# Designing a minibinder against a TusA family sulfurtransferase

The target is a sulfurtransferase TusA family protein from Gammaproteobacteria.

Target sequence: MPSDQSLCVTDLKVDMTLDVTGLRCPMPLLKARQQLRAMPAHALLLVRADDPGARRDIPAWLGQADHELVHFADQDGVYEFFIRVGG

Starting binder sequence: NRLEQIKLDAFTIMLEVVLEELKKAGESFSKKDQDIFSFYFSKAKRKLKKVSSEKEVRRIMLSIMEELIIRIAKYRGFSYKEMRRKFYKKLNQ

Folding the sequences together gives this model.
């Protein structure tokens, strides 16, 4: 039997979704940062972006921030960033 | 790094101010707003390219934010004085 060990994101509880598709650098990053400032610690933000610059810039910024990228998906060129607000 | 964070904080706070003023006016963030932000973001990148002093980064960023406020306030018919007040209030929090 073939293995069925594909793992899916199943139980992430998203507290807020920010859709920044159609926006270009630097707007996806700036809007994500602005939204995160308004959210309580440990909340989960889903950011949807389709700018290739966002694919590079958002993870790069998160590596220097007090937030955590807990999951990333690429849905046919729409990037989904699941970001846990730091405490 | 710290210097990059100072730049990003200023633009993030300015976006917050602009979004609040747009909400009060019943207006939406448009392509022209995006173009204005992109213009000043590029200007900031150029002016900060070889700057390593935190004090100098802050000085340059405040000058750029003042220009941005003037540009948005003029185009949208918002109060320059009120936008400036909100920006500095949020910056000092």
């Amino acid at each position: 039997m073939p293995s069925d060990q594909s793992l899916c994101v199943t139980d992430l509880k998203v507290d807020m979704t920010l859709d920044v598709t159609g926006l270009r650098c630097p707007m996806p990053l700036l809007k994500a940062r602005q939204q995160l400032r308004a959210m309580p610690a440990h909340a989960l933000l889903l950011v949807r972006a389709d700018d290739p610059g966002a694919r590079r810039d958002i993870p790069a910024w998160l590596g220097q921030a007090d937030h955590e990228l807990v999951h990333f998906a690429d849905q046919d060129g729409v990037y989904e960033f699941f970001i846990r607000v730091g405490g | 790094n710290r210097l990059e964070q100072i730049k990003l904080d200023a633009f993030t706070i300015m976006l917050e101010v602009v979004l609040e003023e747009l909400k009060k006016a019943g207006e939406s963030f448009s392509k022209k707003d995006q173009d204005i932000f992109s213009f000043y973001f590029s200007k900031a990148k150029r002016k900060l390219k070889k700057v390593s002093s935190e004090k100098e980064v802050r000085r340059i960023m405040l000058s750029i934010m003042e220009e941005l406020i003037i540009r948005i306030a003029k185009y949208r018919g918002f109060s320059y004085k009120e936008m400036r007040r909100k920006f500095y209030k949020k910056l000092n929090q």

All structures and binding effects here are model predictions, not experimental findings.

## Q5E/E54D

Binder Q5, in helix 1, hydrogen-bonds to target R33, while binder E54, in helix 3, has no steady target contact. Would Q5E/E54D outcompete the starting design?

Yes, it is predicted to, and it becomes the incumbent. E5 forms a salt bridge with target R33 and a hydrogen bond to target W61, while D54 stays out of contact. The new charge pairing is the likelier cause, though neither mutation is tested alone.

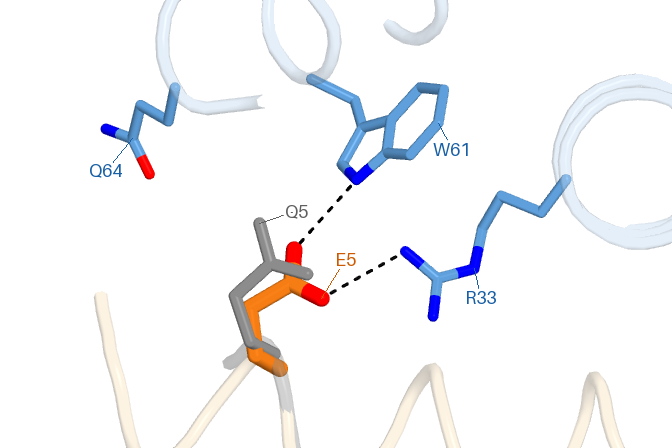
Q5E beside target R33, W61 and Q64, with the old side chain gray, the new one orange and target residues blue. Dashes in these pictures mark polar contacts in a single prediction; only those that persist from model to model count as bonds in the text.

## F11Q/R71E

Binder F11 rests against target L30, and binder R71 makes no lasting contact. Would F11Q/R71E be preferred over the incumbent?

No, the incumbent is predicted to bind far better. Q11 still reaches target L30, but a polar amide probably covers a leucine less well than an aromatic ring does. E71 remains off the interface, although its reversed charge could affect the binder's own fold.

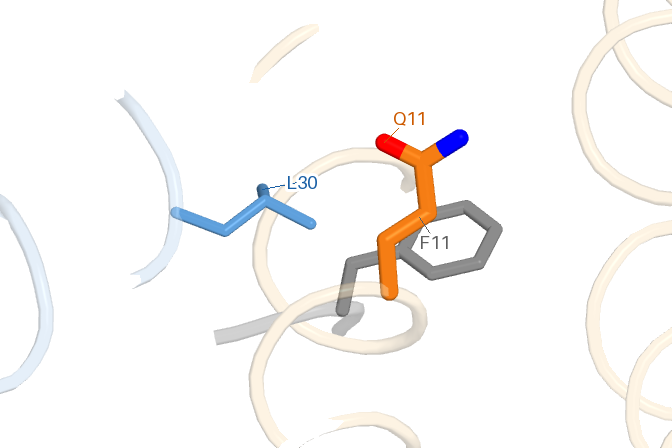
F11Q next to target L30.

## Q34M/F37M

In helix 2, binder Q34 lies against target L23 and M27 and hydrogen-bonds to the backbone of target R24. Binder F37 also touches target M27. What is the expected outcome of Q34M/F37M?

Binding is probably unchanged, so the incumbent stays. M34 gives up the hydrogen bond but fits against target L23, R24 and M27, and M37 keeps the M27 contact. Flexible methionines may supply enough packing to make up the difference.

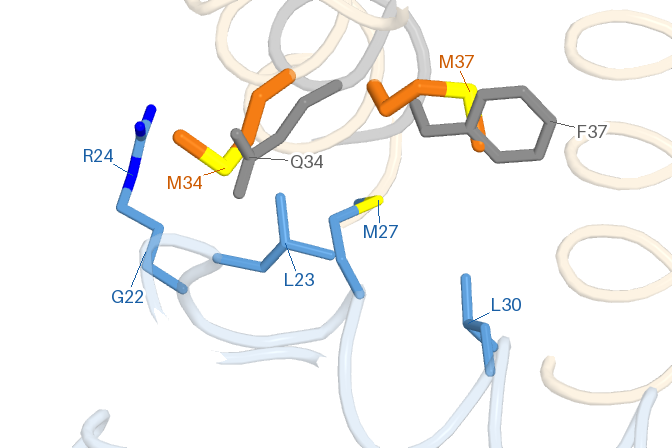
Q34M/F37M with target G22, L23, R24, M27 and L30.

## L15G

Binder L15, in helix 1, nestles against target M27, L30 and K31. Would L15G outcompete the incumbent?

No, it is predicted to lose. G15 only grazes target Q34. Removing the side chain probably leaves this patch uncovered, and glycine also tends to destabilize helices.

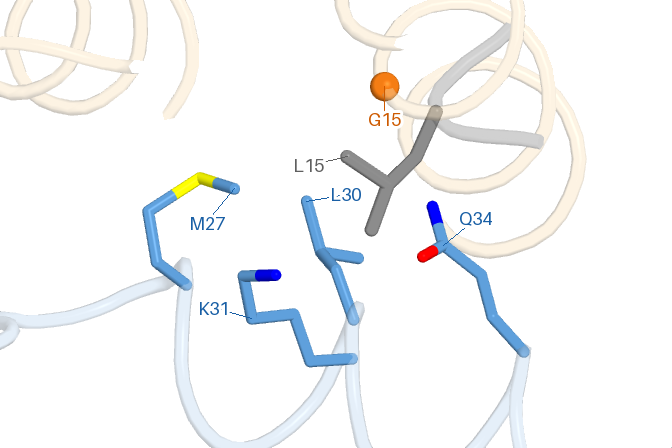
L15G with target M27, L30, K31 and Q34.

## T12Q/F37E

Binder T12 hydrogen-bonds to target R33 and sits against R33 and Q34 of that helix, while binder F37 covers target M27. Would T12Q/F37E be favored over the incumbent?

No, its predicted binding is far worse. The candidate has no reliable placement on the target, so its contacts cannot be read. A carboxylate beside hydrophobic M27 could be costly, as could a longer side chain at binder position 12.

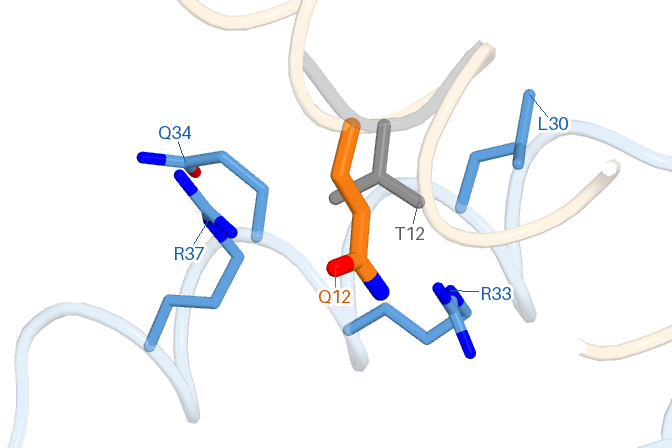
T12Q, with the variant laid onto the earlier design's pose, near target L30, R33, Q34 and R37.

## T12A

What is expected of T12A, which removes the binder threonine that touches target R33 and Q34 and hydrogen-bonds to R33?

Binding is probably about the same, and the mutation is not kept. A12 just brushes target L30 and R33. Elsewhere, binder L8 and F41 gain contact with target W61 and C25, respectively, while binder L15 loses target L30 and K31. The threonine's hydrogen bond appears dispensable, perhaps because the packing readjusts.

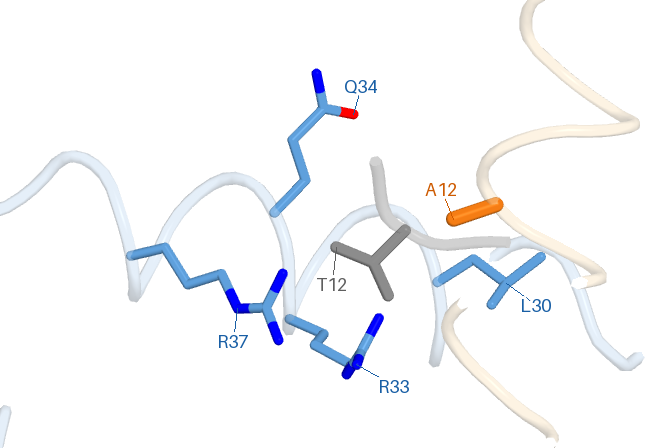
T12A with target L30, R33, Q34 and R37.

## L19E

Binder L19, in helix 1, scarcely reaches target K31 and Q34. Would L19E outcompete the incumbent?

Yes, it is predicted to, and it takes over as the incumbent. E19 makes a salt bridge with target K31 and a hydrogen bond to target Q34. This lone mutation suggests that a carboxylate suits these polar neighbors better than a loosely placed leucine.

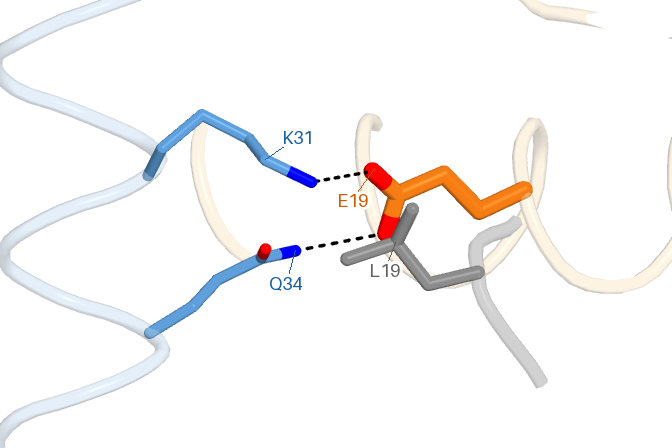
L19E beside target K31 and Q34.

## E5L/Q34L

Binder E5 bonds with target R33 and W61, while binder Q34 touches target L23 and M27 and bonds to the R24 backbone. Would E5L/Q34L be preferred over the incumbent?

No, the incumbent is expected to bind far better. L5 only skims target R33, W61 and Q64, and L34 leans on target R24 and M27 without a hydrogen bond. Methionine at binder position 34 gave up that bond with no net loss, so the missing salt bridge or leucine's branched shape may matter more.

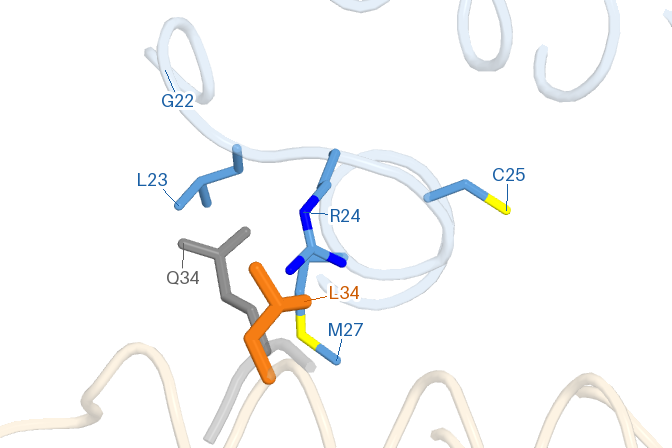
Q34L with target G22, L23, R24, C25 and M27.

## E5F/E19K

Binder E5 and E19 form salt bridges with target R33 and K31, respectively, and hydrogen-bond to target W61 and Q34. What is the expected outcome of E5F/E19K?

Binding is probably greatly diminished, and the candidate finds no convincing position on the target. Phenylalanine cannot pair with arginine's charge, and K19 would be expected to repel target K31. Either change could contribute.

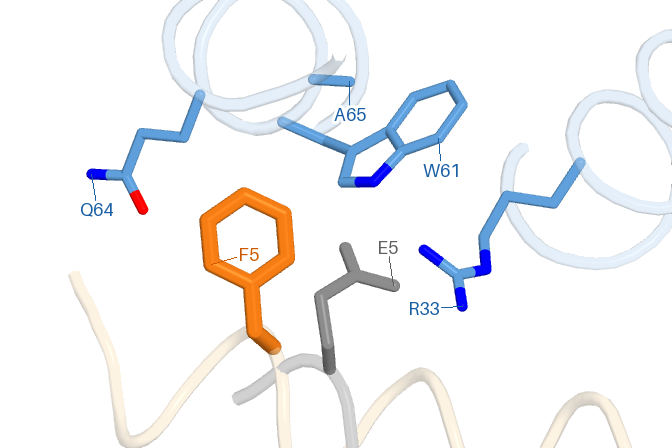
E5F with target R33, W61, Q64 and A65.

## L15N/F37M

Binder L15 contacts target M27, L30 and K31, and binder F37 now covers target M27 and L30. Would L15N/F37M outcompete the incumbent?

Plausibly not: the predictions are evenly matched, so the incumbent stays. N15 hydrogen-bonds to target K31 and Q34, M37 retains target M27, and binder F29 gains target L23 and K31. Unlike glycine, asparagine may repay the lost packing with polar contacts.

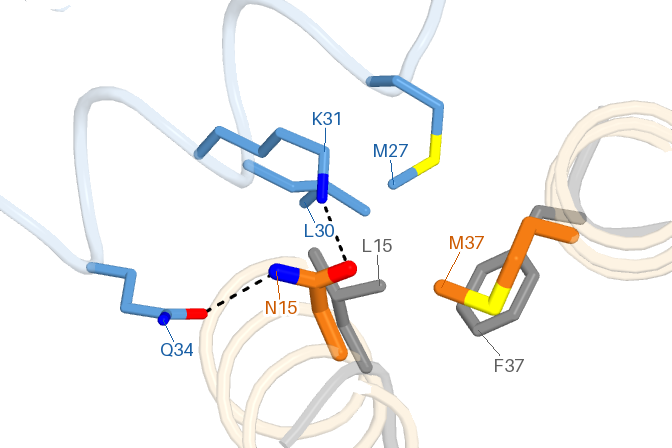
L15N/F37M with target M27, L30, K31 and Q34.

## E16Q/F29W

Binder E16 lies against target Q34, and binder F29, in a loop, against target M27. Would E16Q/F29W be favored over the incumbent?

No, neither is predicted to bind better, and the mutations are dropped. Q16 and W29 keep the same partners, although a few other contacts lapse, including binder E19's hydrogen bond to target Q34. The larger ring seems to find nothing more to cover.

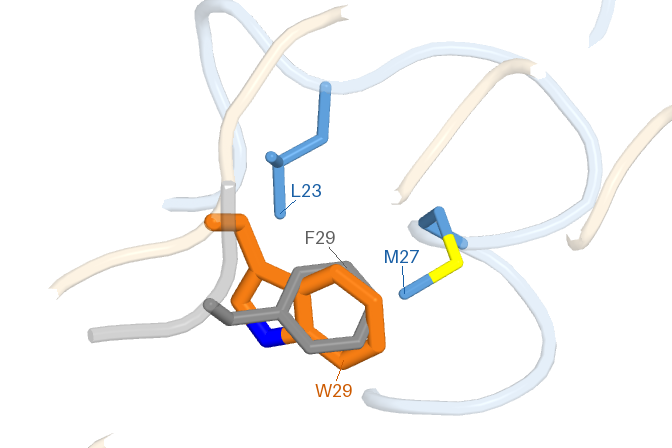
F29W beside target L23 and M27.

## T12M/Q34V

Binder T12 hydrogen-bonds to target R33 and now touches target Q34 and R37. Binder Q34 meets target L23, M27 and the R24 backbone. What is expected of T12M/Q34V?

Binding is probably diminished. M12 lies along target R33, Q34 and R37 with no hydrogen bond, and V34 reaches only target M27. Since alanine is tolerated at position 12, methionine's bulk or valine's short reach is a likelier cause than threonine's lost bond.

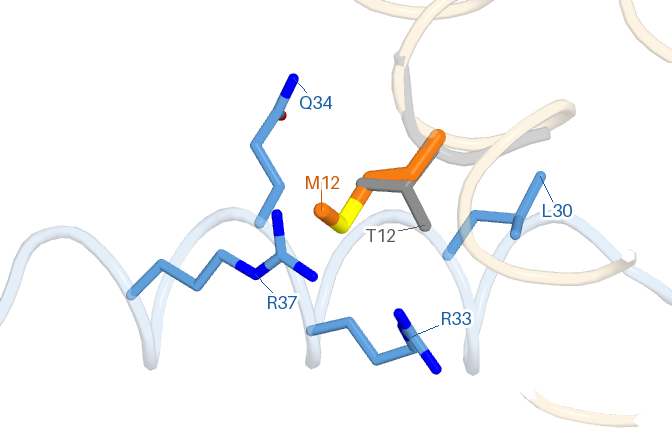
T12M with target L30, R33, Q34 and R37.

## F37Y/S38P

Binder F37 covers target M27 and L30, and binder S38 hydrogen-bonds to the backbone of target C25. Would F37Y/S38P outcompete the incumbent?

No, it is predicted to lose by a wide margin. Y37 keeps the ring's contacts, while P38 trades the hydrogen bond for contact with target P26. Proline is the stronger suspect because it can distort helix 2, but tyrosine's hydroxyl cannot be ruled out.

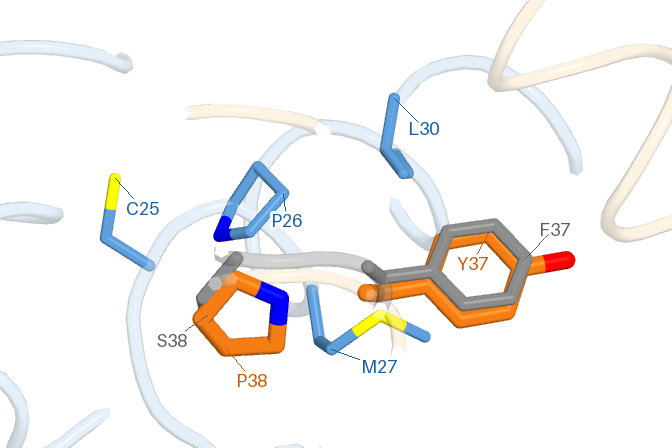
F37Y/S38P with target C25, P26, M27 and L30.

## E16D/F78L

Binder E16 rests on target Q34, and binder F78, in a loop, has no persistent target contact. Would E16D/F78L be preferred over the incumbent?

Yes, it is predicted to bind better and becomes the incumbent. D16 hydrogen-bonds to target Q34, perhaps because the shorter side chain positions its carboxylate better. L78 stays off the interface, though an indirect contribution is possible.

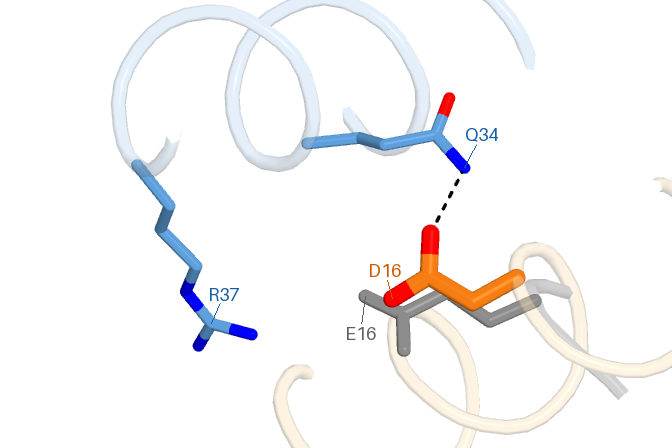
E16D beside target Q34 and R37.

## T12R

Binder T12 still hydrogen-bonds to target R33 and sits against target Q34 and R37. What is the expected outcome of T12R?

Binding is probably much weaker. R12 hardly meets target R33, and binder L15, D16 and E19 all lose contact with target Q34. A long, positive side chain facing the target's arginines likely pushes this stretch of helix away.

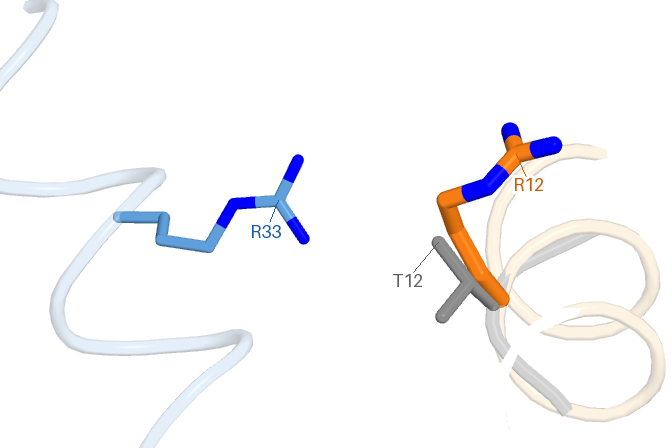
T12R near target R33, with the old binder laid onto the new pose.

## D16N/Q34L

Binder D16 hydrogen-bonds to target Q34, while binder Q34 engages target L23, M27 and the R24 backbone. Would D16N/Q34L outcompete the incumbent?

No, it is predicted to lose. The binder docks differently, with N16 against target P26 and L34 making no steady contact. Both original hydrogen bonds are gone, but the changed pose obscures which mutation is responsible.

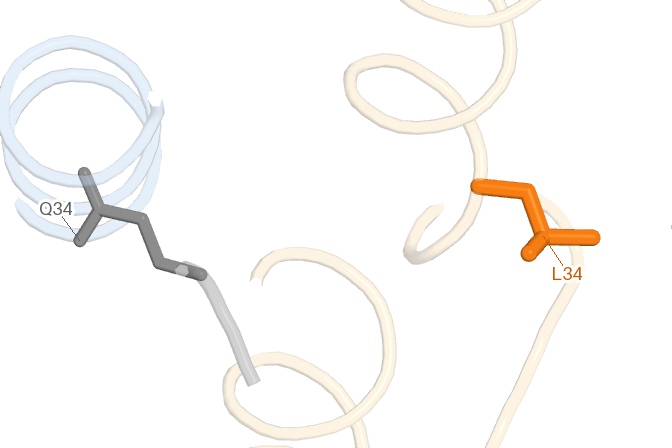
Q34L, with the old binder laid onto the new pose and no target residue close enough to be drawn.

## Q5E/E16D/L19E/E54D/F78L

The best design overall carries these five mutations. It is predicted to bind far better than the starting design, with a confidently modelled interface.

Final binder sequence: NRLEEIKLDAFTIMLDVVEEELKKAGESFSKKDQDIFSFYFSKAKRKLKKVSSDKEVRRIMLSIMEELIIRIAKYRGLSYKEMRRKFYKKLNQ

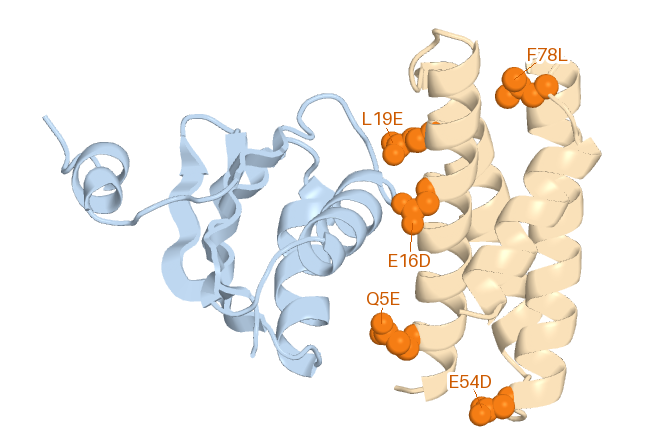
The whole final complex, with the target pale blue, the binder pale orange and side chains that differ from the start as orange spheres.

## What does this target want from a binder?

The predictions favor acidic side chains along binder helix 1, facing the target's basic and polar residues. Binder E5 pairs with target R33, D9 with R33 and R37, and E19 with K31, while binder D16 and E19 hydrogen-bond to target Q34. Only the gain from E19 is shown in isolation.

They also favor hydrophobic cover for target P26, M27, L30 and W61, supplied by binder L8, F11, L15, F29, F37 and F41. Methionine at 37, tryptophan at 29 and hydrogen-bonding asparagine at 15 each appear tolerated, with no predicted gain. Position 12 does best with a small residue, threonine or alanine.

At the target's loop, the modelled binder uses Q34 and S38 to bond to the backbone of target R24 and C25, and D35 to pair with R24's charge. Methionine can stand in at binder position 34, whereas every candidate with leucine or valine there fares worse.

The predictions most directly argue against arginine at binder position 12 and glycine at 15. Paired mutations also suggest avoiding hydrophobic residues at 5, glutamine at 11, lysine at 19, glutamate at 37 and proline at 38.